# Shaping a nanobody against an archaeal glucosamine 6-phosphate synthetase

How does a nanobody grip a surface studded with charges? This site on archaeal glucosamine 6-phosphate synthetase mixes acidic and basic side chains across a helix and nearby loops. Covering such groups strips away their water, so a binder must offer something in exchange. Every structure and binding effect here is computed, not measured.

Target sequence: MKTLAITNTIGSTITRETDDGLFVKAGPEIGVAATKTFVSQVTTLVLFATHLAQTRETISPEVAADILANLQQLPSAVQTVLDKESRLKRLAAEYADSDAFFFIGRGSATPVALESALKLKEISYAHAEGFAAGELKHGPLALVTSETPVIAFLTAFSSQQDTRNSVKEVEARGAPVIGMVTEDNDALFCTHQIEIPALGRLEPLVANVATQLFAYHVADALGRPIDKPRNLAKSVTVE

Starting nanobody: EVQLVESGGGLVQAGGSLRLSCVASGIIISGHRMAWYRQPPGNERDWVATIKDDNPKYADSVKGRFTVSRDNAKNTLYLQMNSLEPEDTATYYCWDRTKNIWGQGTLVTVSS

The two are predicted to dock like this:
């Protein structure tokens, strides 16, 4: 088990280097430094989680191998999303004066939806809320109008019927849907789509890069005080 | 029954002007948030301009050259396009964001 042995070695090192710096980077800086730290710490945490799941026998060796293969592609996937900044800027400029922003996701995408809403609220002062996809029917649908865009995480594990149903419900209320999508079928439910590279269980984390860029450009379009990127490149440098 | 129909597209020389119209039938667009989008060949639809309550907003690439307006008596949205460049070549779509209704598009080709 070469994969298991490598995971164990990395897991031991990570335990000693656990640091809270990943999410403390200057607020709306979408700059390379924050992205590099994000990719590094996500890789670390995923390796830990995969190791623990293998030890507890809650995932198969095949699932573990798939996760590790996707980790190797994470920097390239993030760069693909960073290359979409101009489009995200134009979407943000169009929607910046919206009454509210809603973020929805299912499963592992739910925490990312909540984090995306908090970031947008923090840096733009816009009204922003995140929900698990199935929770919309418990009240928030009453707030959905053509003036409240909905950002939907339609990645492989969050594109199941509950998320699709929620998208159809908000569209029926007239809300524009900005979809973070990995499959063409899910793009058909969206007013706008941002393609997320196929990366299995890691896709919500890659989509979070897109929602960070969106939040930054909403804040910029509203003239909010935001930290400007320093002299860092717009590309991801792995290592 | 409900339609947005764009017209006014065509071939124009760089530096020229065109005026696009979007006539609504089956709905009244007064008070609605209306938008123009464009789709360059081989690319995604991209935002051009939005208007609500006579307050227009423009993408950076067209600001100062394009003007969106509406005539509620004619139930019509307009896009005045000046100082056209080859990069403006696209199919232009009218969108009633309030009702989520798209037009069929009108082709604008700007030649060098």
């Amino acid at each position: 088990m070469k994969t298991l042995a490598i995971t164990n070695t990395i897991g031991s090192t990570i335990t000693r280097e656990t640091d809270d710096g990943l999410f403390v980077k200057a607020g709306p800086e979408i700059g390379v430094a924050a992205t590099k730290t994000f990719v590094s710490q996500v890789t670390t945490l995923v390796l830990f989680a995969t190791h623990l799941a293998q030890t507890r026998e809650t995932i198969s060796p095949e699932v573990a191998a798939d996760i590790l293969a996707n980790l190797q592609q994470l920097p390239s996937a993030v760069q693909t999303v960073l290359d979409k900044e101009s489009r995200l800027k134009r979407l943000a400029a169009e929607y910046a004066d919206s009454d509210a922003f809603f973020f929805i996701g299912r499963g592992s995408a739910t925490p990312v939806a909540l984090e995306s809403a908090l970031k947008l609220k923090e840096i733009s002062y816009a009204h922003a809320e995140g929900f698990a996809a199935g929770e919309l029917k418990h009240g928030p649908l009453a707030l959905v109008t053509s003036e409240t865009p909905v950002i939907a995480f339609l990645t492989a594990f969050s594109s199941q019927q509950d998320t699709r149903n929620s998208v159809k419900e908000v569209e029926a209320r007239g809300a524009p849907v900005i979809g973070m999508v990995t499959e063409d079928n899910d793009a058909l439910f969206c007013t706008h789509q941002i393609e997320i590279p196929a990366l299995g269980r890691l896709e919500p984390l890659v989509a979070n890069v897109a929602t960070q860029l969106f939040a930054y450009h909403v804040a910029d379009a509203l003239g909010r005080p935001i930290d400007k990127p320093r002299n860092l490149a717009k590309s991801v440098t792995v290592e | 029954e409900v339609q947005l129909v764009e017209s006014g597209g065509g071939l124009v020389q760089a530096g020229g002007s065109l005026r696009l119209s979007c006539v609504a039938s089956g709905i009244i667009i007064s008070g609605h948030r209306m938008a123009w989008y464009r789709q360059p060949p081989g690319n995604e639809r991209d935002w051009v301009a939005t208007i609500k309550d006579d307050n227009p907003k423009y993408a950076d690439s067209v600001k100062g050259r394009f003007t969106v307006s509406r005539d509620n008596a004619k139930n019509t949205l307009y896009l005045q396009m000046n100082s056209l460049e080859p990069e403006d070549t696209a199919t232009y779509y009218c969108w009633d964001r309030t009702k989520n209704i798209w037009g069929q598009g009108t082709l604008v080709t700007v030649s060098s």

Numbering runs sequentially along each chain, without an antibody scheme. Each step makes one mutation in the best design so far and is compared with that design.

## Step 1: p.Arg97Lys

Is p.Arg97Lys, in CDR3, likely to harm binding?

Prediction: Yes, likely very harmful.

The binder's Arg97 packs against target Tyr95 and Pro176, hydrogen-bonds to the Ser146 backbone and forms a salt bridge with Glu147. With lysine, no reliable complex emerges. The charge is preserved, which suggests that arginine's reach and flat, hydrogen-bonding guanidinium group matter too.

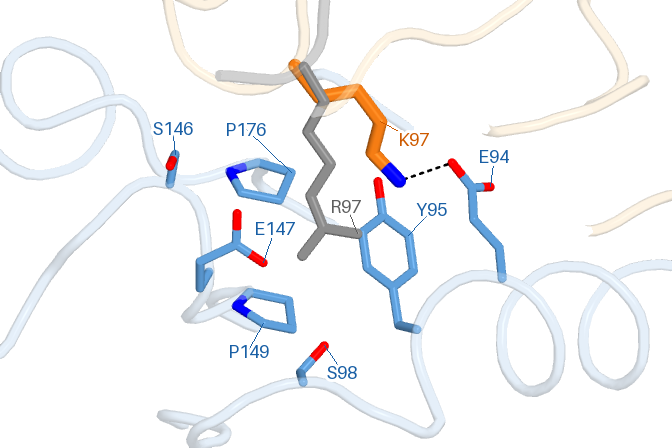
Binder p.Arg97Lys near target Tyr95, Ser146, Glu147 and Pro176, with the old side chain gray, the new one orange and target residues blue. Only one of the repeated predictions is pictured each time, with dashes for its possible hydrogen bonds; the text goes by what most predictions agree on, which may be fewer bonds.

## Step 2: p.Arg33Ser

Does p.Arg33Ser, in CDR1, disrupt association with the target?

Prediction: Yes, association is severely disrupted.

The binder's Arg33 pairs with the acidic target residues Asp97 and Glu147. Serine, short and neutral, probably cannot bridge them, and the variant has no dependable placement.

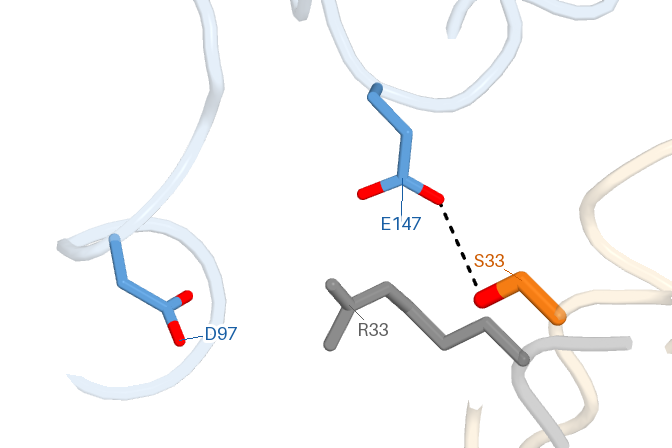
Binder p.Arg33Ser with target Asp97 and Glu147.

## Step 3: p.Arg97Asp

True or false: the p.Arg97Asp variant binds less tightly than the best design so far.

Prediction: True, it binds less tightly.

Arginine's contacts are lost and the binder docks differently. The new aspartate pairs with target Arg87 and hydrogen-bonds to His192, but lies near the like-charged Glu94. This alternative arrangement may explain why the predicted loss is smaller than with lysine.

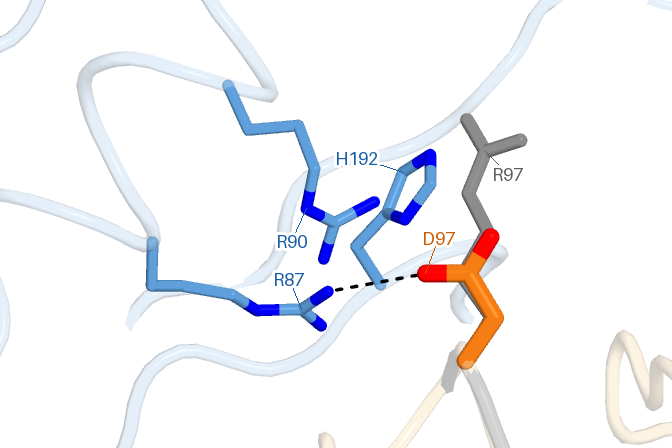
Binder p.Arg97Asp with target Arg87, Arg90 and His192, the old binder laid onto the new pose.

## Step 4: p.Thr50Tyr

If you tried p.Thr50Tyr, in CDR2, what outcome for binding would you anticipate?

Prediction: A steep decline.

The binder's Thr50 only grazes target Glu94, yet tyrosine leaves no credible docking arrangement. The large ring may crowd the interface, although the contacts alone do not establish the cause.

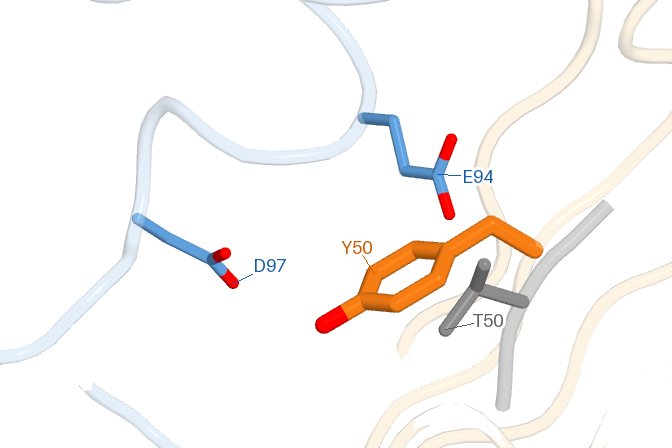
Binder p.Thr50Tyr with target Glu94 and Asp97.

## Step 5: p.Lys57Asp

Does the CDR2 variant p.Lys57Asp bind more tightly than the best design so far?

Prediction: No; binding is much weaker.

The binder's Lys57 hydrogen-bonds to the backbone of target Ala93 and Glu94 and forms a salt bridge with Asp97. Aspartate would face those carbonyls and acids with a negative charge. Repulsion plausibly explains why no convincing complex forms.

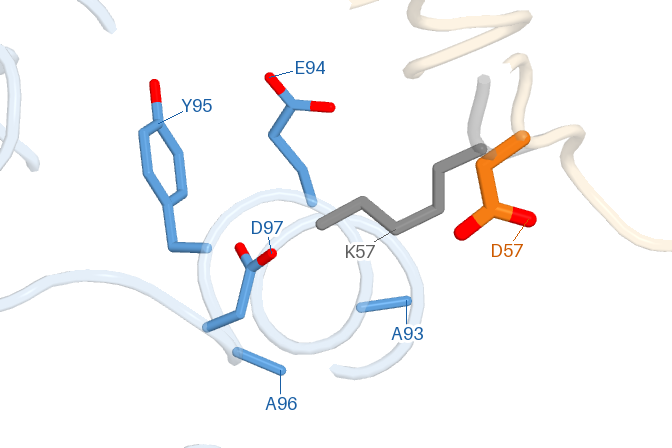
Binder p.Lys57Asp with target Ala93, Glu94 and Asp97.

## Step 6: p.Lys57Glu

Is p.Lys57Glu likely to harm binding?

Prediction: Yes, likely very harmful.

Glutamate reaches farther than aspartate, but it too gives up lysine's contacts and yields no reliable placement. The shared negative charge, close to target Asp97, looks like the problem.

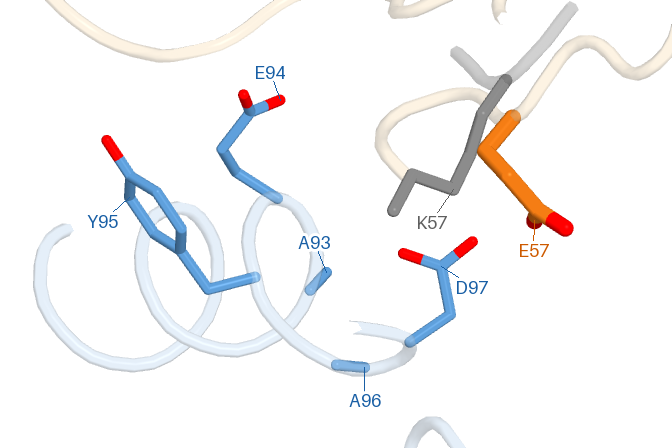
Binder p.Lys57Glu with target Ala93, Glu94 and Asp97.

## Step 7: p.Arg33Tyr

Does p.Arg33Tyr disrupt association with the target?

Prediction: Yes, association is severely disrupted.

Tyrosine offers size and a hydroxyl group, but cannot reproduce arginine's salt bridges to target Asp97 and Glu147. The complex becomes uncertain, suggesting that bulk is no substitute for charge here.

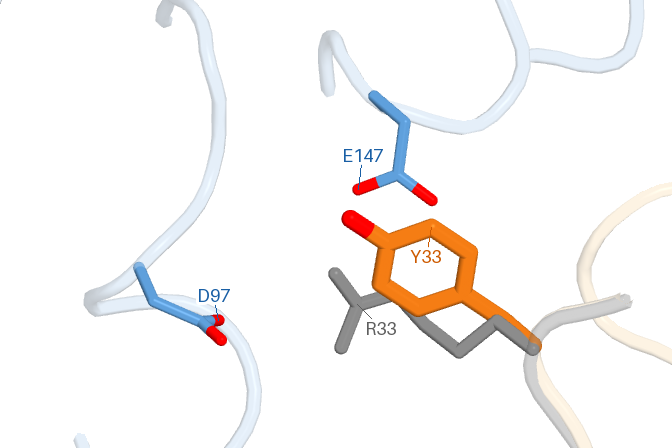
Binder p.Arg33Tyr with target Asp97 and Glu147, the variant laid onto the earlier design's pose.

## Step 8: p.Trp95Phe

True or false: the CDR3 variant p.Trp95Phe binds less tightly than the best design so far.

Prediction: False; it binds more tightly.

The binder's Trp95 rests against target Pro176 and Thr191, whereas phenylalanine makes no lasting target contact. Binder Tyr37, Glu44 and Asp46 also stop packing against target His192, Arg87 and Arg90, respectively, while binder Arg33 gains packing on Glu147.

These contacts do not readily explain the gain; perhaps the smaller ring lets the binder settle differently. The mutation is carried forward.

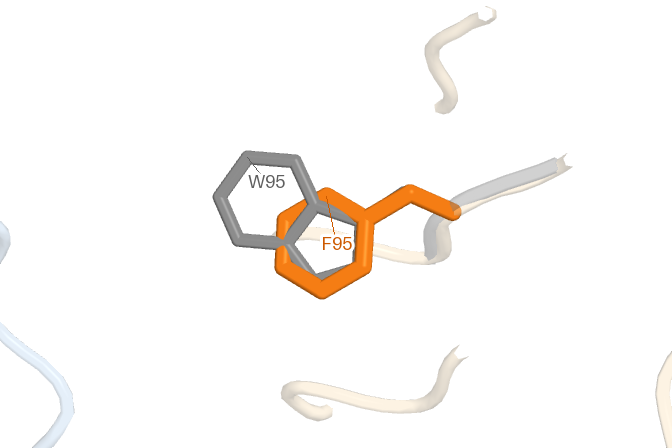
Binder p.Trp95Phe, the old binder laid onto the new pose, with no target residue close enough to draw.

## Step 9: p.Arg33Thr

What outcome for binding would you anticipate from p.Arg33Thr?

Prediction: A steep decline.

Threonine hydrogen-bonds to target Glu147, but arginine's salt bridges and packing are gone. Binder Arg97 also loses its hydrogen bonds to target Ser98 and Ser146. Binder Asp46, Lys52 and Lys57 gain salt bridges to target Arg90, Glu147 and Asp97, respectively, but these apparently cannot compensate.

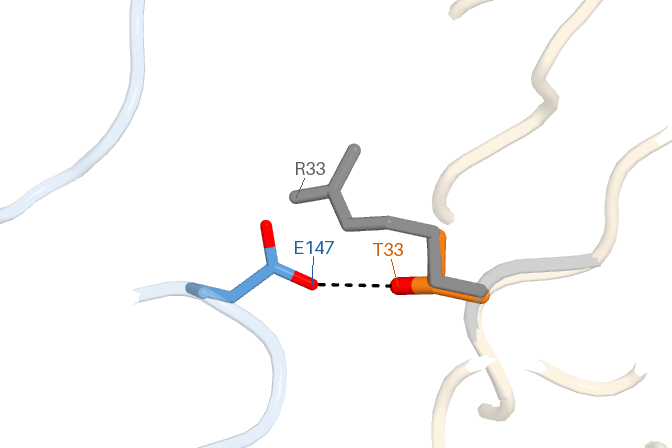
Binder p.Arg33Thr with target Glu147, the old binder laid onto the new pose.

## Step 10: p.Arg33Ser

With Phe95 in the binder, does the p.Arg33Ser variant bind more tightly than the best design so far?

Prediction: No; binding is much weaker.

Serine again removes the pairing with target Asp97 and Glu147, and no trustworthy complex results. The need for arginine seems to hold with either ring at binder position 95.

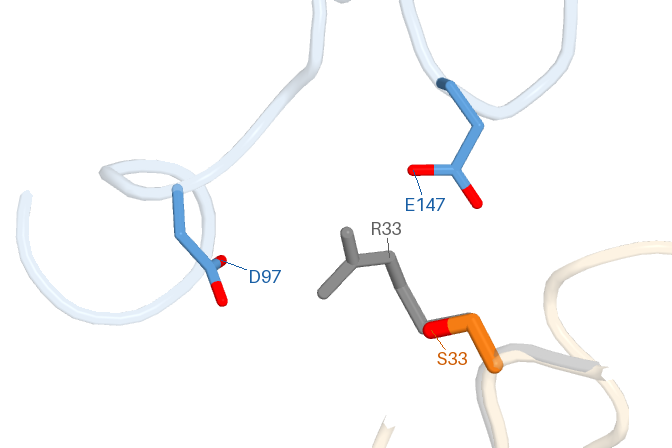
Binder p.Arg33Ser with target Asp97 and Glu147, the variant laid onto the earlier design's pose.

## Step 11: p.Asp53Asn

Is p.Asp53Asn, in CDR2, likely to harm binding?

Prediction: No, likely neutral.

Neither side chain keeps in contact with the target, which may be why removing the charge matters little. Neighboring binder Lys52 gains a salt bridge to target Glu147 without clear benefit, and the mutation is not kept.

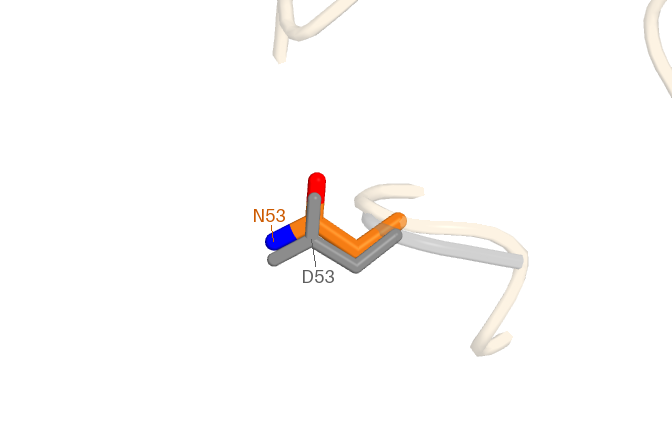
Binder p.Asp53Asn, with no target residue close enough to draw.

## Step 12: p.Arg97Trp

Does p.Arg97Trp disrupt association with the target?

Prediction: Yes, association is severely disrupted.

At this stage, binder Arg97 packs against target Tyr95 and hydrogen-bonds to Ser98 and the Ser146 backbone. Tryptophan gives no dependable complex. Its rigid ring offers packing surface but probably cannot match arginine's spread of hydrogen bonds.

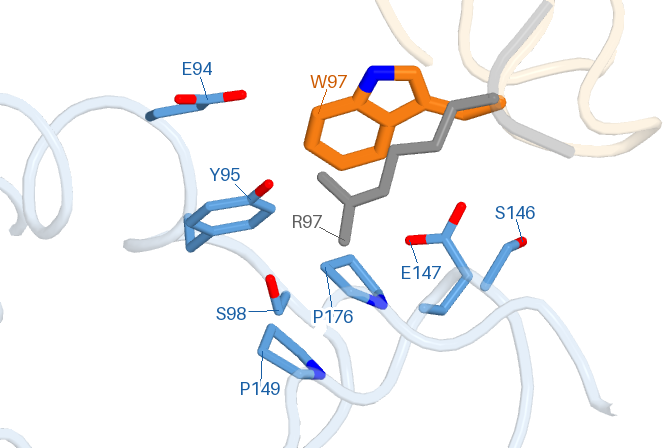
Binder p.Arg97Trp with target Tyr95, Ser98 and Ser146, the variant laid onto the earlier design's pose.

## Step 13: p.Lys57Ile

True or false: the p.Lys57Ile variant binds less tightly than the best design so far.

Prediction: False; it binds more tightly.

In the Phe95 design, binder Lys57 only brushes target Asp97; isoleucine packs against it. Binder Arg33 gains packing on Asp97 and a salt bridge to Asp99, and binder Thr98 gains a backbone hydrogen bond with target Ser146.

A positive charge thus seems dispensable here. Isoleucine may supply a snug surface without the repulsion expected of the acids tried earlier. The mutation is carried forward alongside p.Trp95Phe.

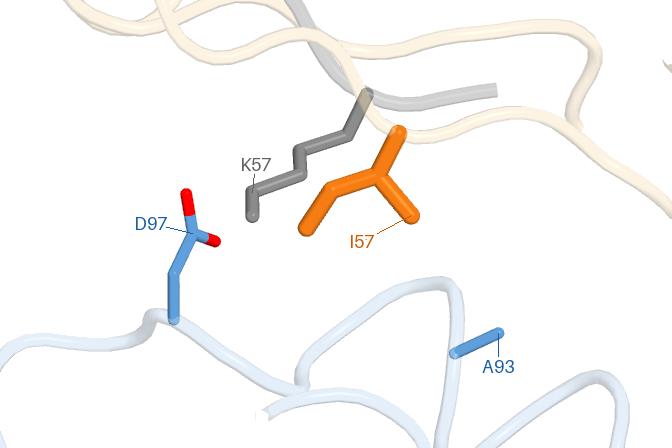
Binder p.Lys57Ile with target Ala93 and Asp97.

## Step 14: p.Arg33Ile

If you tried p.Arg33Ile, what outcome for binding would you anticipate?

Prediction: A steep decline.

Binder Arg33 now forms salt bridges with target Asp97, Asp99 and Glu147 and hydrogen-bonds to the Asp97 backbone. Isoleucine retains only packing on Glu147. The binder shifts, and its Arg97 and Thr98 lose their hydrogen bonds to the target's Ser146–Glu147 loop. Binder Lys52 pairs with Asp99 and Glu147, but is apparently a poor stand-in.

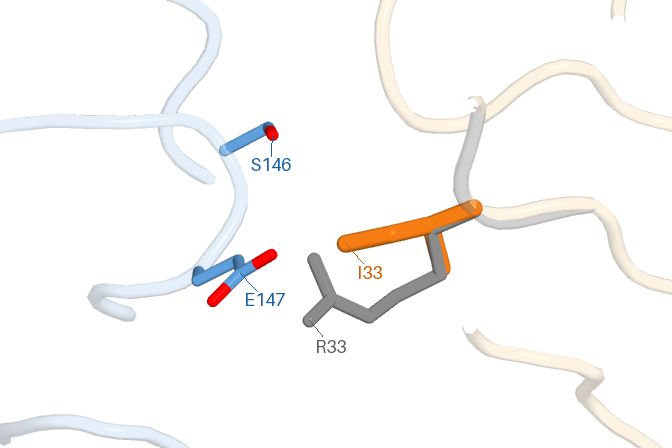
Binder p.Arg33Ile with target Ser146 and Glu147, the old binder laid onto the new pose.

## Step 15: p.Thr98Asn

Does the CDR3 variant p.Thr98Asn bind more tightly than the best design so far?

Prediction: No; binding is weaker.

Besides its backbone hydrogen bond with target Ser146, binder Thr98 hydrogen-bonds to Glu147 and packs against it. Asparagine makes only glancing contact with either. Binder Ile57 trades packing on target Asp97 for Glu94, and binder Arg33 loses its Asp97 packing and Asp99 salt bridge. Threonine's compact, branched shape may help keep these contacts aligned.

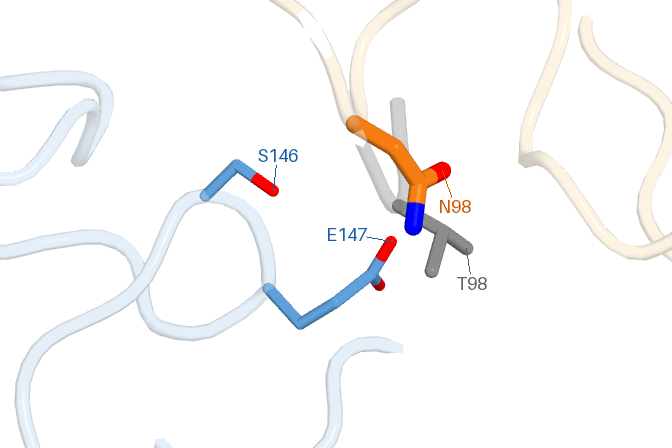
Binder p.Thr98Asn with target Ser146 and Glu147.

## The resulting design

The best design overall carries p.Trp95Phe and p.Lys57Ile. It is predicted to bind far better than the starting nanobody, with moderate confidence in the modelled interface.

Final sequence: EVQLVESGGGLVQAGGSLRLSCVASGIIISGHRMAWYRQPPGNERDWVATIKDDNPIYADSVKGRFTVSRDNAKNTLYLQMNSLEPEDTATYYCFDRTKNIWGQGTLVTVSS

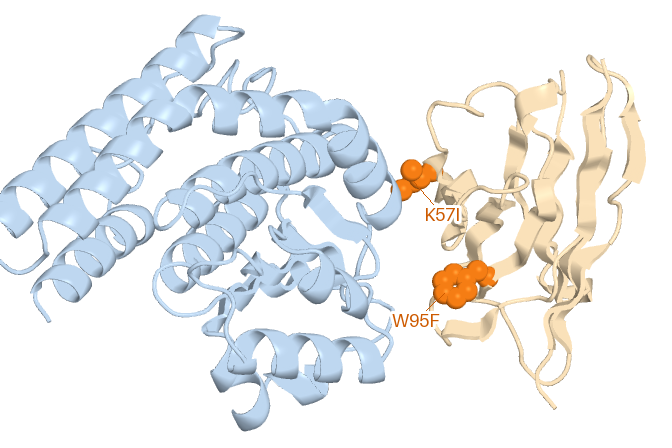
The whole final complex, with the target pale blue, the binder pale orange and the mutated Ile57 and Phe95 side chains as orange spheres.

## What this target wants from a binder

The predictions favor arginine at binder position 33, facing the acidic cluster of target Asp97, Asp99 and Glu147. They also favor arginine at position 97, which in the final design pairs with target Glu94, packs on Tyr95 and makes a backbone hydrogen bond with Ser146. Threonine at 98 holds the target's Ser146–Glu147 loop. Isoleucine is preferred at 57, against target Asp97, and phenylalanine over tryptophan at 95.

Supporting contacts, not tested by mutation, come from binder Tyr37 and Trp47 on the target's Ala93–Glu94 stretch, binder Asp60 paired with target Lys89, and binder Asn100 against target Ser146.

The predictions argue against replacing either key arginine, even with lysine at 97, and against acids at 57, tyrosine at 50 or asparagine at 98. They favor well-placed salt bridges and close fit over simply adding charged contacts.